Designing a minibinder for PurS

The target is phosphoribosylformylglycinamidine synthase subunit PurS.

Target sequence: MKAHVYVTLKRTVLDAQGQTVADALRRMNYKGVADVRQGKYFLLTLDATAAADPTAAEAEVNRIAREILVNPVIEEYSFRLEP

Starting binder sequence: GIEEARRALKALRKKFEGLRERMTSPEIAMYLGEKYMGDFEYLKAMLPFFPESKKEEIRMFIKLLRDMGKKFLARAEKVKREQQ

Predicted complex (target, then binder):
């Protein structure tokens, strides 16, 4: 079982690297891109013990993301499980 | 609003303190401490570029991250000493 965790800065927090990419796209005449937000990606591989209870596995992944992977002051996250 | 942000940060600080108190890995404590100190430095550098209406809220974030970063780094040292 794998967990895909996607982490980005909250909308209210300036993303300097995203802004730099957005500005570069504009200068290179790429059109139609209103904004760019850069993020982090974490792939968790769960062992067989953790995977045996999918509901418990989901809760544990959510706890790991919330407590360790994500700074809840400035970041937001989503995740999905892959059996 | 600012009052809603203050209440949310108070709740987050309480959660951070709980996590810190049950942290028994000096490696994870150091990772979190360095992460929060990095986020503190990032927001501090970006503060001049936020709209004036948002700066007070961002200053509250800066303070919380600095405080928690330092506390997690201190926790890492404490746990490391207790292991050896």
């Amino acid at each position: 079982m794998k967990a895909h965790v996607y982490v980005t800065l909250k909308r209210t927090v300036l993303d300097a690297q995203g802004q730099t990419v957005a500005d570069a796209l504009r200068r290179m005449n790429y059109k139609g891109v209103a904004d760019v937000r850069q993020g982090k990606y974490f792939l968790l591989t769960l062992d067989a013990t953790a995977a045996a209870d999918p509901t418990a596995a989901e809760a544990e992944v959510n706890r790991i993301a919330r407590e360790i992977l994500v700074n809840p002051v400035i970041e937001e996250y989503s995740f999905r499980l892959e059996p | 609003g600012i009052e809603e942000a203050r209440r949310a940060l108070k709740a987050l600080r309480k959660k951070f303190e709980g996590l810190r108190e049950r942290m028994t890995s000096p490696e994870i404590a150091m990772y979190l401490g360095e992460k929060y100190m990095g986020d503190f430095e990032y927001l501090k550098a970006m503060l001049p570029f936020f709209p004036e209406s948002k700066k007070e809220e961002i200053r509250m974030f800066i303070k919380l991250l600095r405080d928690m970063g330092k506390k997690f780094l201190a926790r890492a040292e404490k746990v490391k000493r207790e292991q050896q």

Every structure and binding outcome here is a prediction computed from a model, not a measurement.

1. Q: The binder's Phe16, in helix 1, rests against target Pro72 and Val73. What comes of changing phenylalanine 16 to leucine? A: A large predicted gain, and the replacement is kept. Leu16 only grazes those residues, while binder Lys35 gains a hydrogen bond to the backbone of target Leu69. The smaller side chain may let the binder settle better.

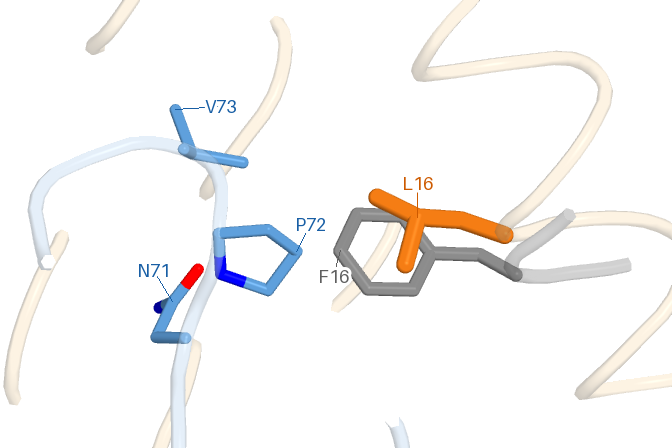
Phenylalanine 16 (old side chain, gray) to leucine (new, orange), with target Asn71, Pro72 and Val73 (blue). These views use one predicted model apiece and draw its polar contacts as dashes; the text counts only contacts that most of the models share.

2. Q: In helix 2, binder Leu43 lightly contacts target Val13 and Ile74. How does leucine 43 to phenylalanine fare? A: The predicted effect is strongly negative, so leucine stays. No reliable bound arrangement emerges, perhaps because the ring lacks room.

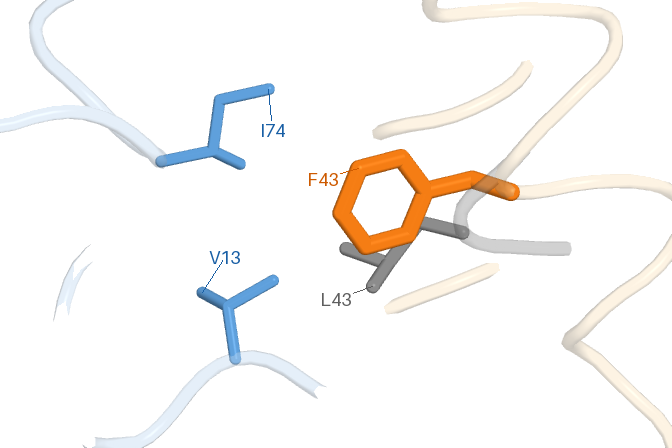
Leucine 43 to phenylalanine, with target Val13 and Ile74.

3. Q: Binder Lys35, in helix 2, forms a salt bridge with target Glu75, bonds to Leu69's backbone and contacts Val70 and Asn71, near the target's positive Lys40. What about lysine 35 to glutamine? A: Predicted binding hardly changes, and lysine stays. Gln35 merely brushes Lys40, so relief from charge repulsion may offset the lost contacts.

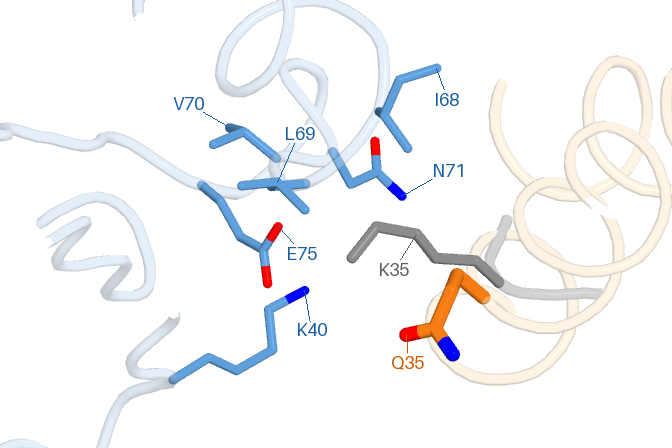
Lysine 35 to glutamine, with target Lys40, Leu69, Val70, Asn71 and Glu75.

4. Q: Binder Phe61, in helix 3, lies against target Val73. What does phenylalanine 61 to lysine do? A: This design is predicted to bind more tightly and becomes the best design so far. Lys61 also lies against Val73, so the contacts leave the gain unexplained.

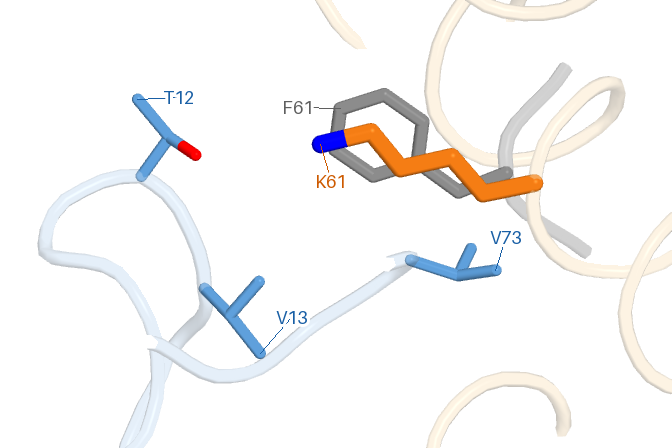
Phenylalanine 61 to lysine, with target Thr12, Val13 and Val73.

5. Q: Binder Leu16 grazes target Pro72 and Val73, binder Tyr31 and Leu32 meet target Ile68, and binder Leu43 brushes target Val13 and Ile74. What follows from leucine 16 to arginine, tyrosine 31 to leucine, leucine 32 to alanine and leucine 43 to isoleucine together? A: A large predicted loss, and none is kept. The model finds no dependable placement. Disturbing several nonpolar contacts may be responsible, but no single replacement can be blamed.

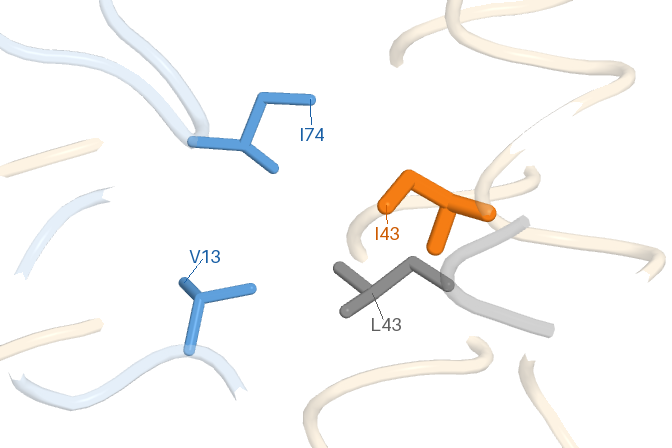
Leucine 43 to isoleucine, with target Val13 and Ile74.

6. Q: Binder Leu19, Met23 and Tyr36 touch target Glu67, Ile68 (lightly) and Asn71, respectively. Binder Tyr42 meets target Leu9 and hydrogen-bonds to the Leu14 and Ala16 backbones. What of combining leucine 19 to tyrosine, methionine 23 to phenylalanine, tyrosine 36 to asparagine and tyrosine 42 to alanine? A: The design is predicted to bind far more weakly and is dropped. Tyr19 and Phe23 rest on the same partners, Asn36 hydrogen-bonds to Asn71, and Ala42 makes no lasting contact. Lost ring packing may contribute, though the effects cannot be separated.

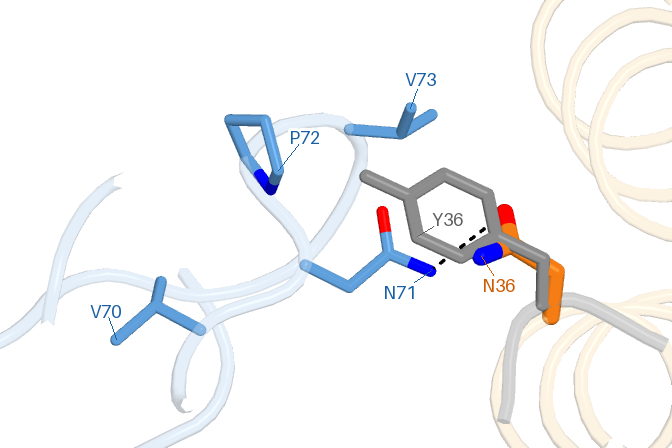
Tyrosine 36 to asparagine, with target Val70 through Val73.

7. Q: From a binder loop, Phe50 covers target Val13 and Leu14. How does phenylalanine 50 to lysine compare? A: The predicted effect is negative, so phenylalanine stays. Lys50 hydrogen-bonds to the backbone of target Thr12, which probably cannot repay the lost nonpolar packing.

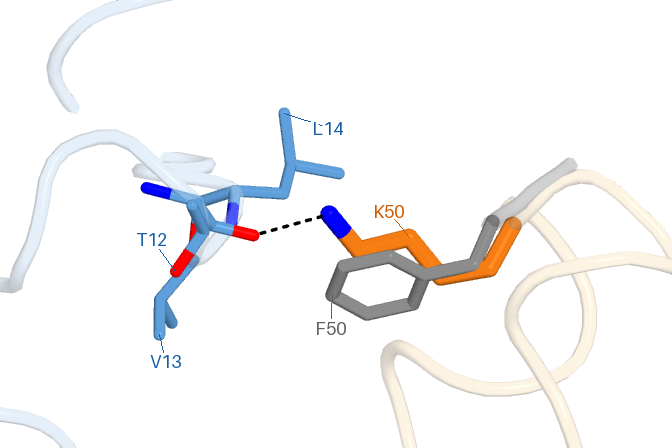
Phenylalanine 50 to lysine, with target Thr12, Val13 and Leu14.

8. Q: Binder Leu65, in helix 3, sits against target Val73. What happens with leucine 65 to phenylalanine? A: A large predicted loss leaves leucine in place. The ring reaches target Asn71, Val73 and Ile74, but binder Leu12, Leu19 and Phe50 lose their respective contacts with target Val73, Glu67 and Val13. Its bulk may shift the binder.

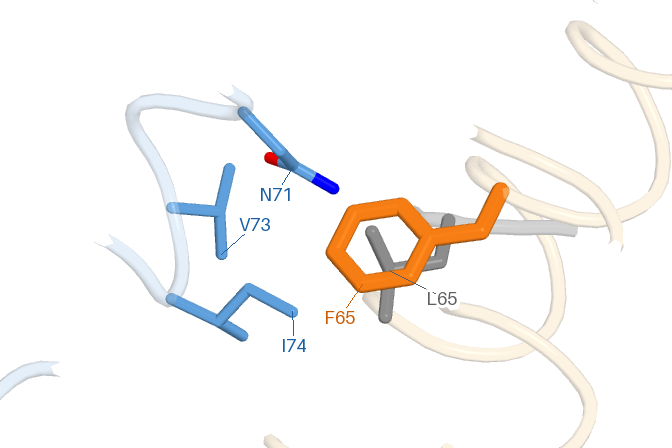
Leucine 65 to phenylalanine, with target Asn71, Val73 and Ile74.

9. Q: Binder Leu16 and Lys61 adjoin target Val73, binder Tyr31 meets target Ile68, and binder Lys35 pairs with target Glu75. What results from leucine 16 to phenylalanine, tyrosine 31 to arginine, lysine 35 to isoleucine and lysine 61 to tyrosine? A: The predicted effect is strongly negative, and all are discarded. No trustworthy complex emerges. Giving up Leu16 and Lys61, each favorable alone, plausibly contributes.

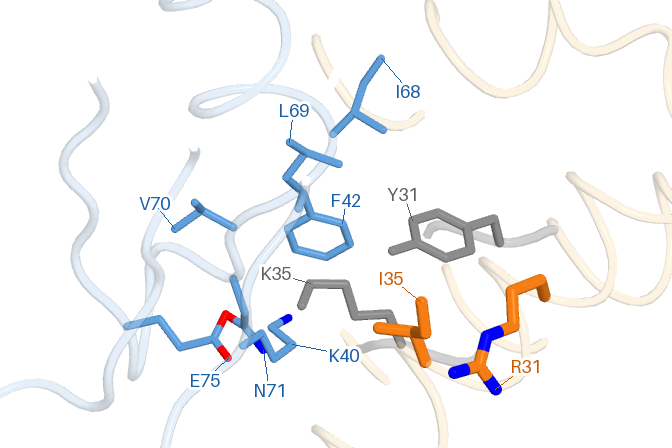
Lysine 35 to isoleucine and tyrosine 31 to arginine, with target Lys40, Phe42, Ile68 and Glu75.

10. Q: In helix 2, binder Tyr36 leans on target Asn71. What does removing its hydroxyl, tyrosine 36 to phenylalanine, do? A: Predicted binding is about the same, and the best design so far stands. Phe36 keeps the contact, suggesting that the hydroxyl is dispensable.

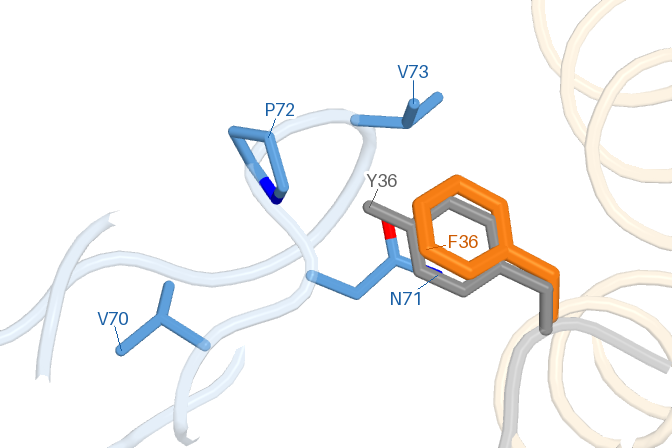
Tyrosine 36 to phenylalanine, with target Val70 through Val73.

11. Q: At that same contact with target Asn71, what about tyrosine 36 to serine? A: A predicted loss, so tyrosine stays. Ser36 hydrogen-bonds to Asn71, and binder Lys61 to the backbone of target Val73. A ring's broad surface seems worth more than these bonds.

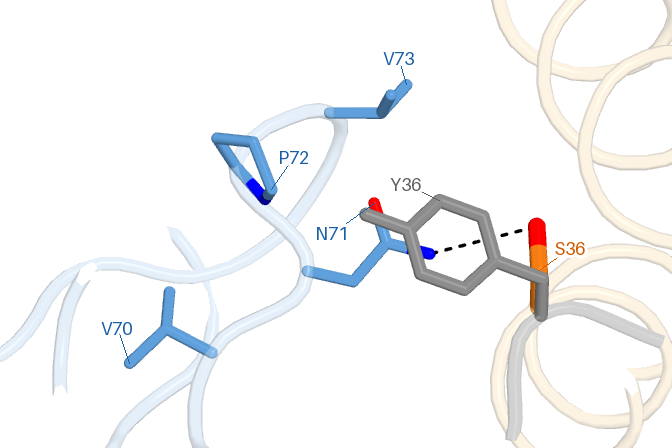
Tyrosine 36 to serine, with target Val70 through Val73.

12. Q: Binder Leu32, in helix 2, presses on target Ile68. How does leucine 32 to phenylalanine fare? A: The design is predicted to bind more weakly and is set aside. Phe32 still meets Ile68, but binder Tyr31 loses it, and binder Leu19 leaves target Glu67. The rigid ring may displace its neighbors.

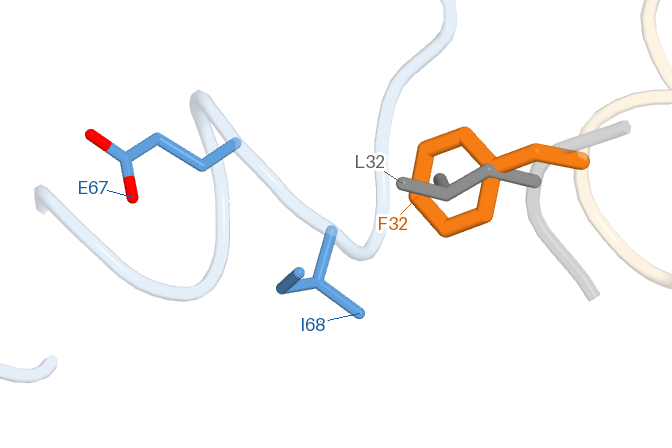
Leucine 32 to phenylalanine, with target Glu67 and Ile68.

13. Q: Binder Phe50 spans target Val13 and Leu14. What follows from phenylalanine 50 to leucine? A: The predicted effect is negative, and phenylalanine remains. Leu50 reaches only Leu14, suggesting that this target loop prefers a broad aromatic side chain.

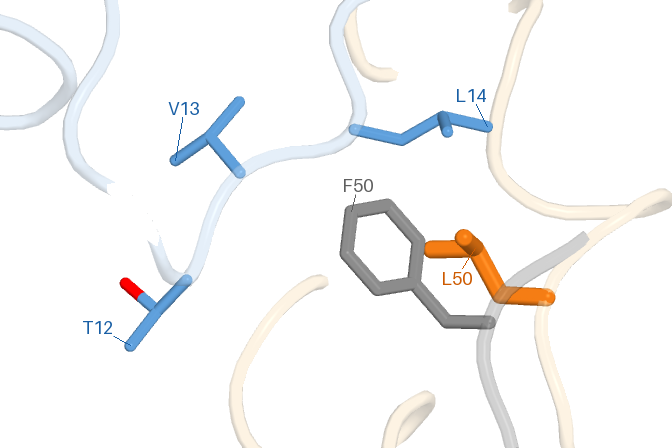
Phenylalanine 50 to leucine, with target Thr12, Val13 and Leu14.

14. Q: Binder Leu32 and Tyr36 meet target Ile68 and Asn71, respectively; binder Lys35 pairs with target Glu75 near Lys40; and binder Phe50 covers target Val13 and Leu14. What of leucine 32 to lysine, lysine 35 to methionine, tyrosine 36 to phenylalanine and phenylalanine 50 to tyrosine? A: A predicted gain, and all are carried forward. Lys32 still rests on Ile68 and hydrogen-bonds to the target backbone at Glu67, Ile68 and Val70. Met35 lies against target Leu69 and Asn71, Phe36 retains Asn71, and Tyr50 both touches Leu14 and bonds to its backbone. Lysine may cap exposed carbonyls at the target helix's end while methionine avoids repelling Lys40, but the credit belongs to the set.

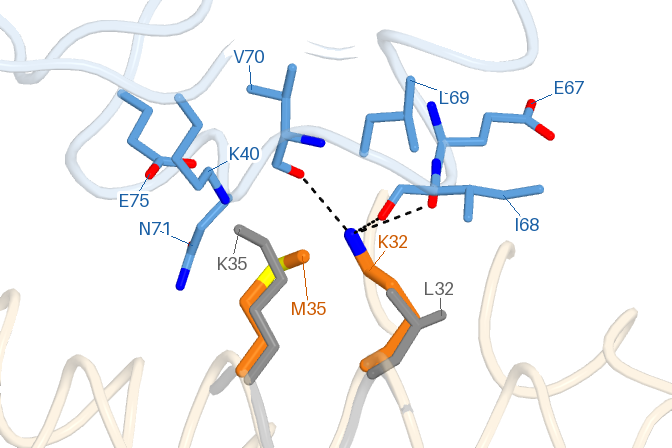
Lysine 35 to methionine and leucine 32 to lysine, with target Lys40, Glu67 through Asn71, and Glu75.

15. Q: Binder Leu43 still skims target Val13 and Ile74. What does leucine 43 to tryptophan do? A: The design is predicted to bind far more weakly, so leucine stays. Trp43 contacts target Leu9, Val13, Leu14 and Ile74, but binder Tyr42 loses its backbone bonds and binder Met46 leaves Leu14. As with phenylalanine, bulk probably wedges the surfaces apart.

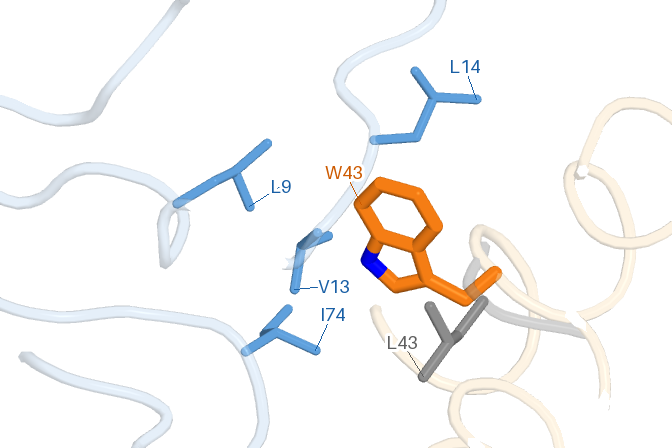
Leucine 43 to tryptophan, with target Leu9, Val13, Leu14 and Ile74.

16. Q: Binder Tyr42, in helix 2, hydrogen-bonds to the backbones of target Leu14 and Ala16. How does tyrosine 42 to isoleucine compare? A: The predicted effect is roughly neutral, and tyrosine is retained. Ile42 makes no persistent contact, so those bonds apparently add little, perhaps because water can satisfy the same groups.

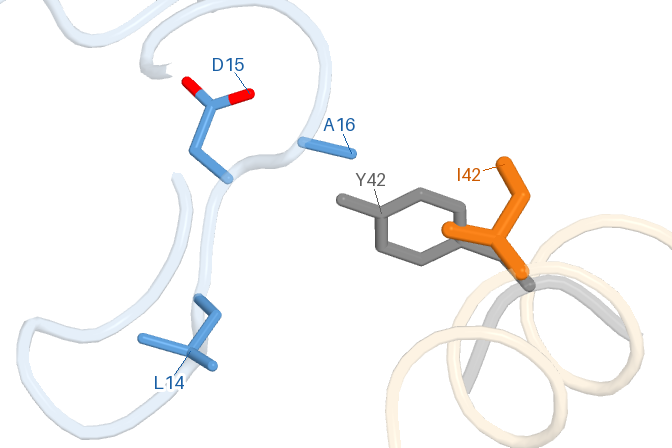
Tyrosine 42 to isoleucine, with target Leu14, Asp15 and Ala16.

17. Q: Binder Leu65 still meets target Val73. What does leucine 65 to phenylalanine do in the best design so far, which now includes design 14's replacements? A: It brings a predicted loss, milder than before, and is not kept. Phe65 again reaches target Asn71, Val73 and Ile74, while binder Leu9 gains contact with Val73 and binder Leu64 loses it. Crowding remains the likely cause.

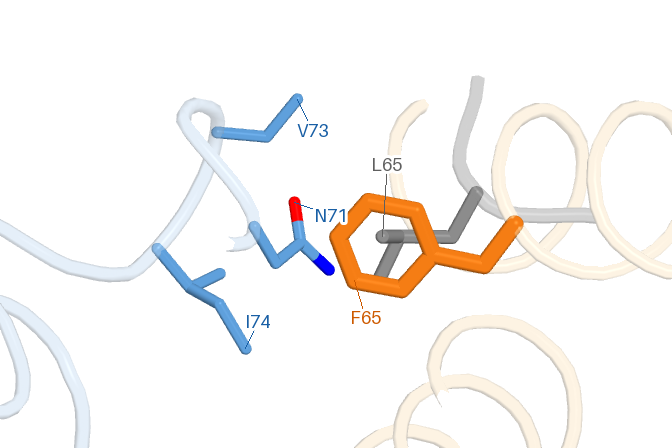
Leucine 65 to phenylalanine, with target Asn71, Val73 and Ile74.

The best overall is design 14, which is predicted to bind far more tightly than the start and has a confidently modeled interface. It carries Leu16, Lys32, Met35, Phe36, Tyr50 and Lys61.

Final sequence: GIEEARRALKALRKKLEGLRERMTSPEIAMYKGEMFMGDFEYLKAMLPFYPESKKEEIRMKIKLLRDMGKKFLARAEKVKREQQ

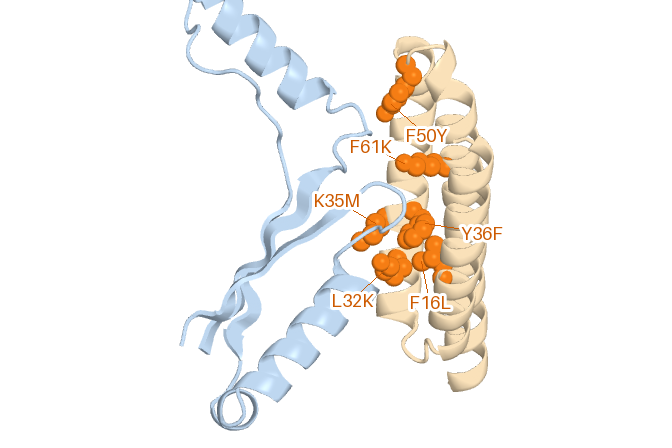
The final complex, with the target pale blue, the binder pale orange and side chains that differ from the start as orange spheres.

The predictions favor a binder that surrounds target Pro72 and Val73 with nonaromatic side chains: leucine at 16 and 65 and lysine at 61 each outperform phenylalanine. They favor aromatic rings at binder position 36, against target Asn71, and at 50, against target Leu14. Along target Glu67 through Asn71, they favor a backbone-bonding lysine at binder position 32 with a neutral methionine at 35, though this support comes only from a combined design. Binder position 42 tolerates isoleucine in place of tyrosine.

The predictions argue against bulky rings at binder positions 32, 43 and 65, even where these add contacts, and against trading the ring at 36 or 50 for a hydrogen bond alone.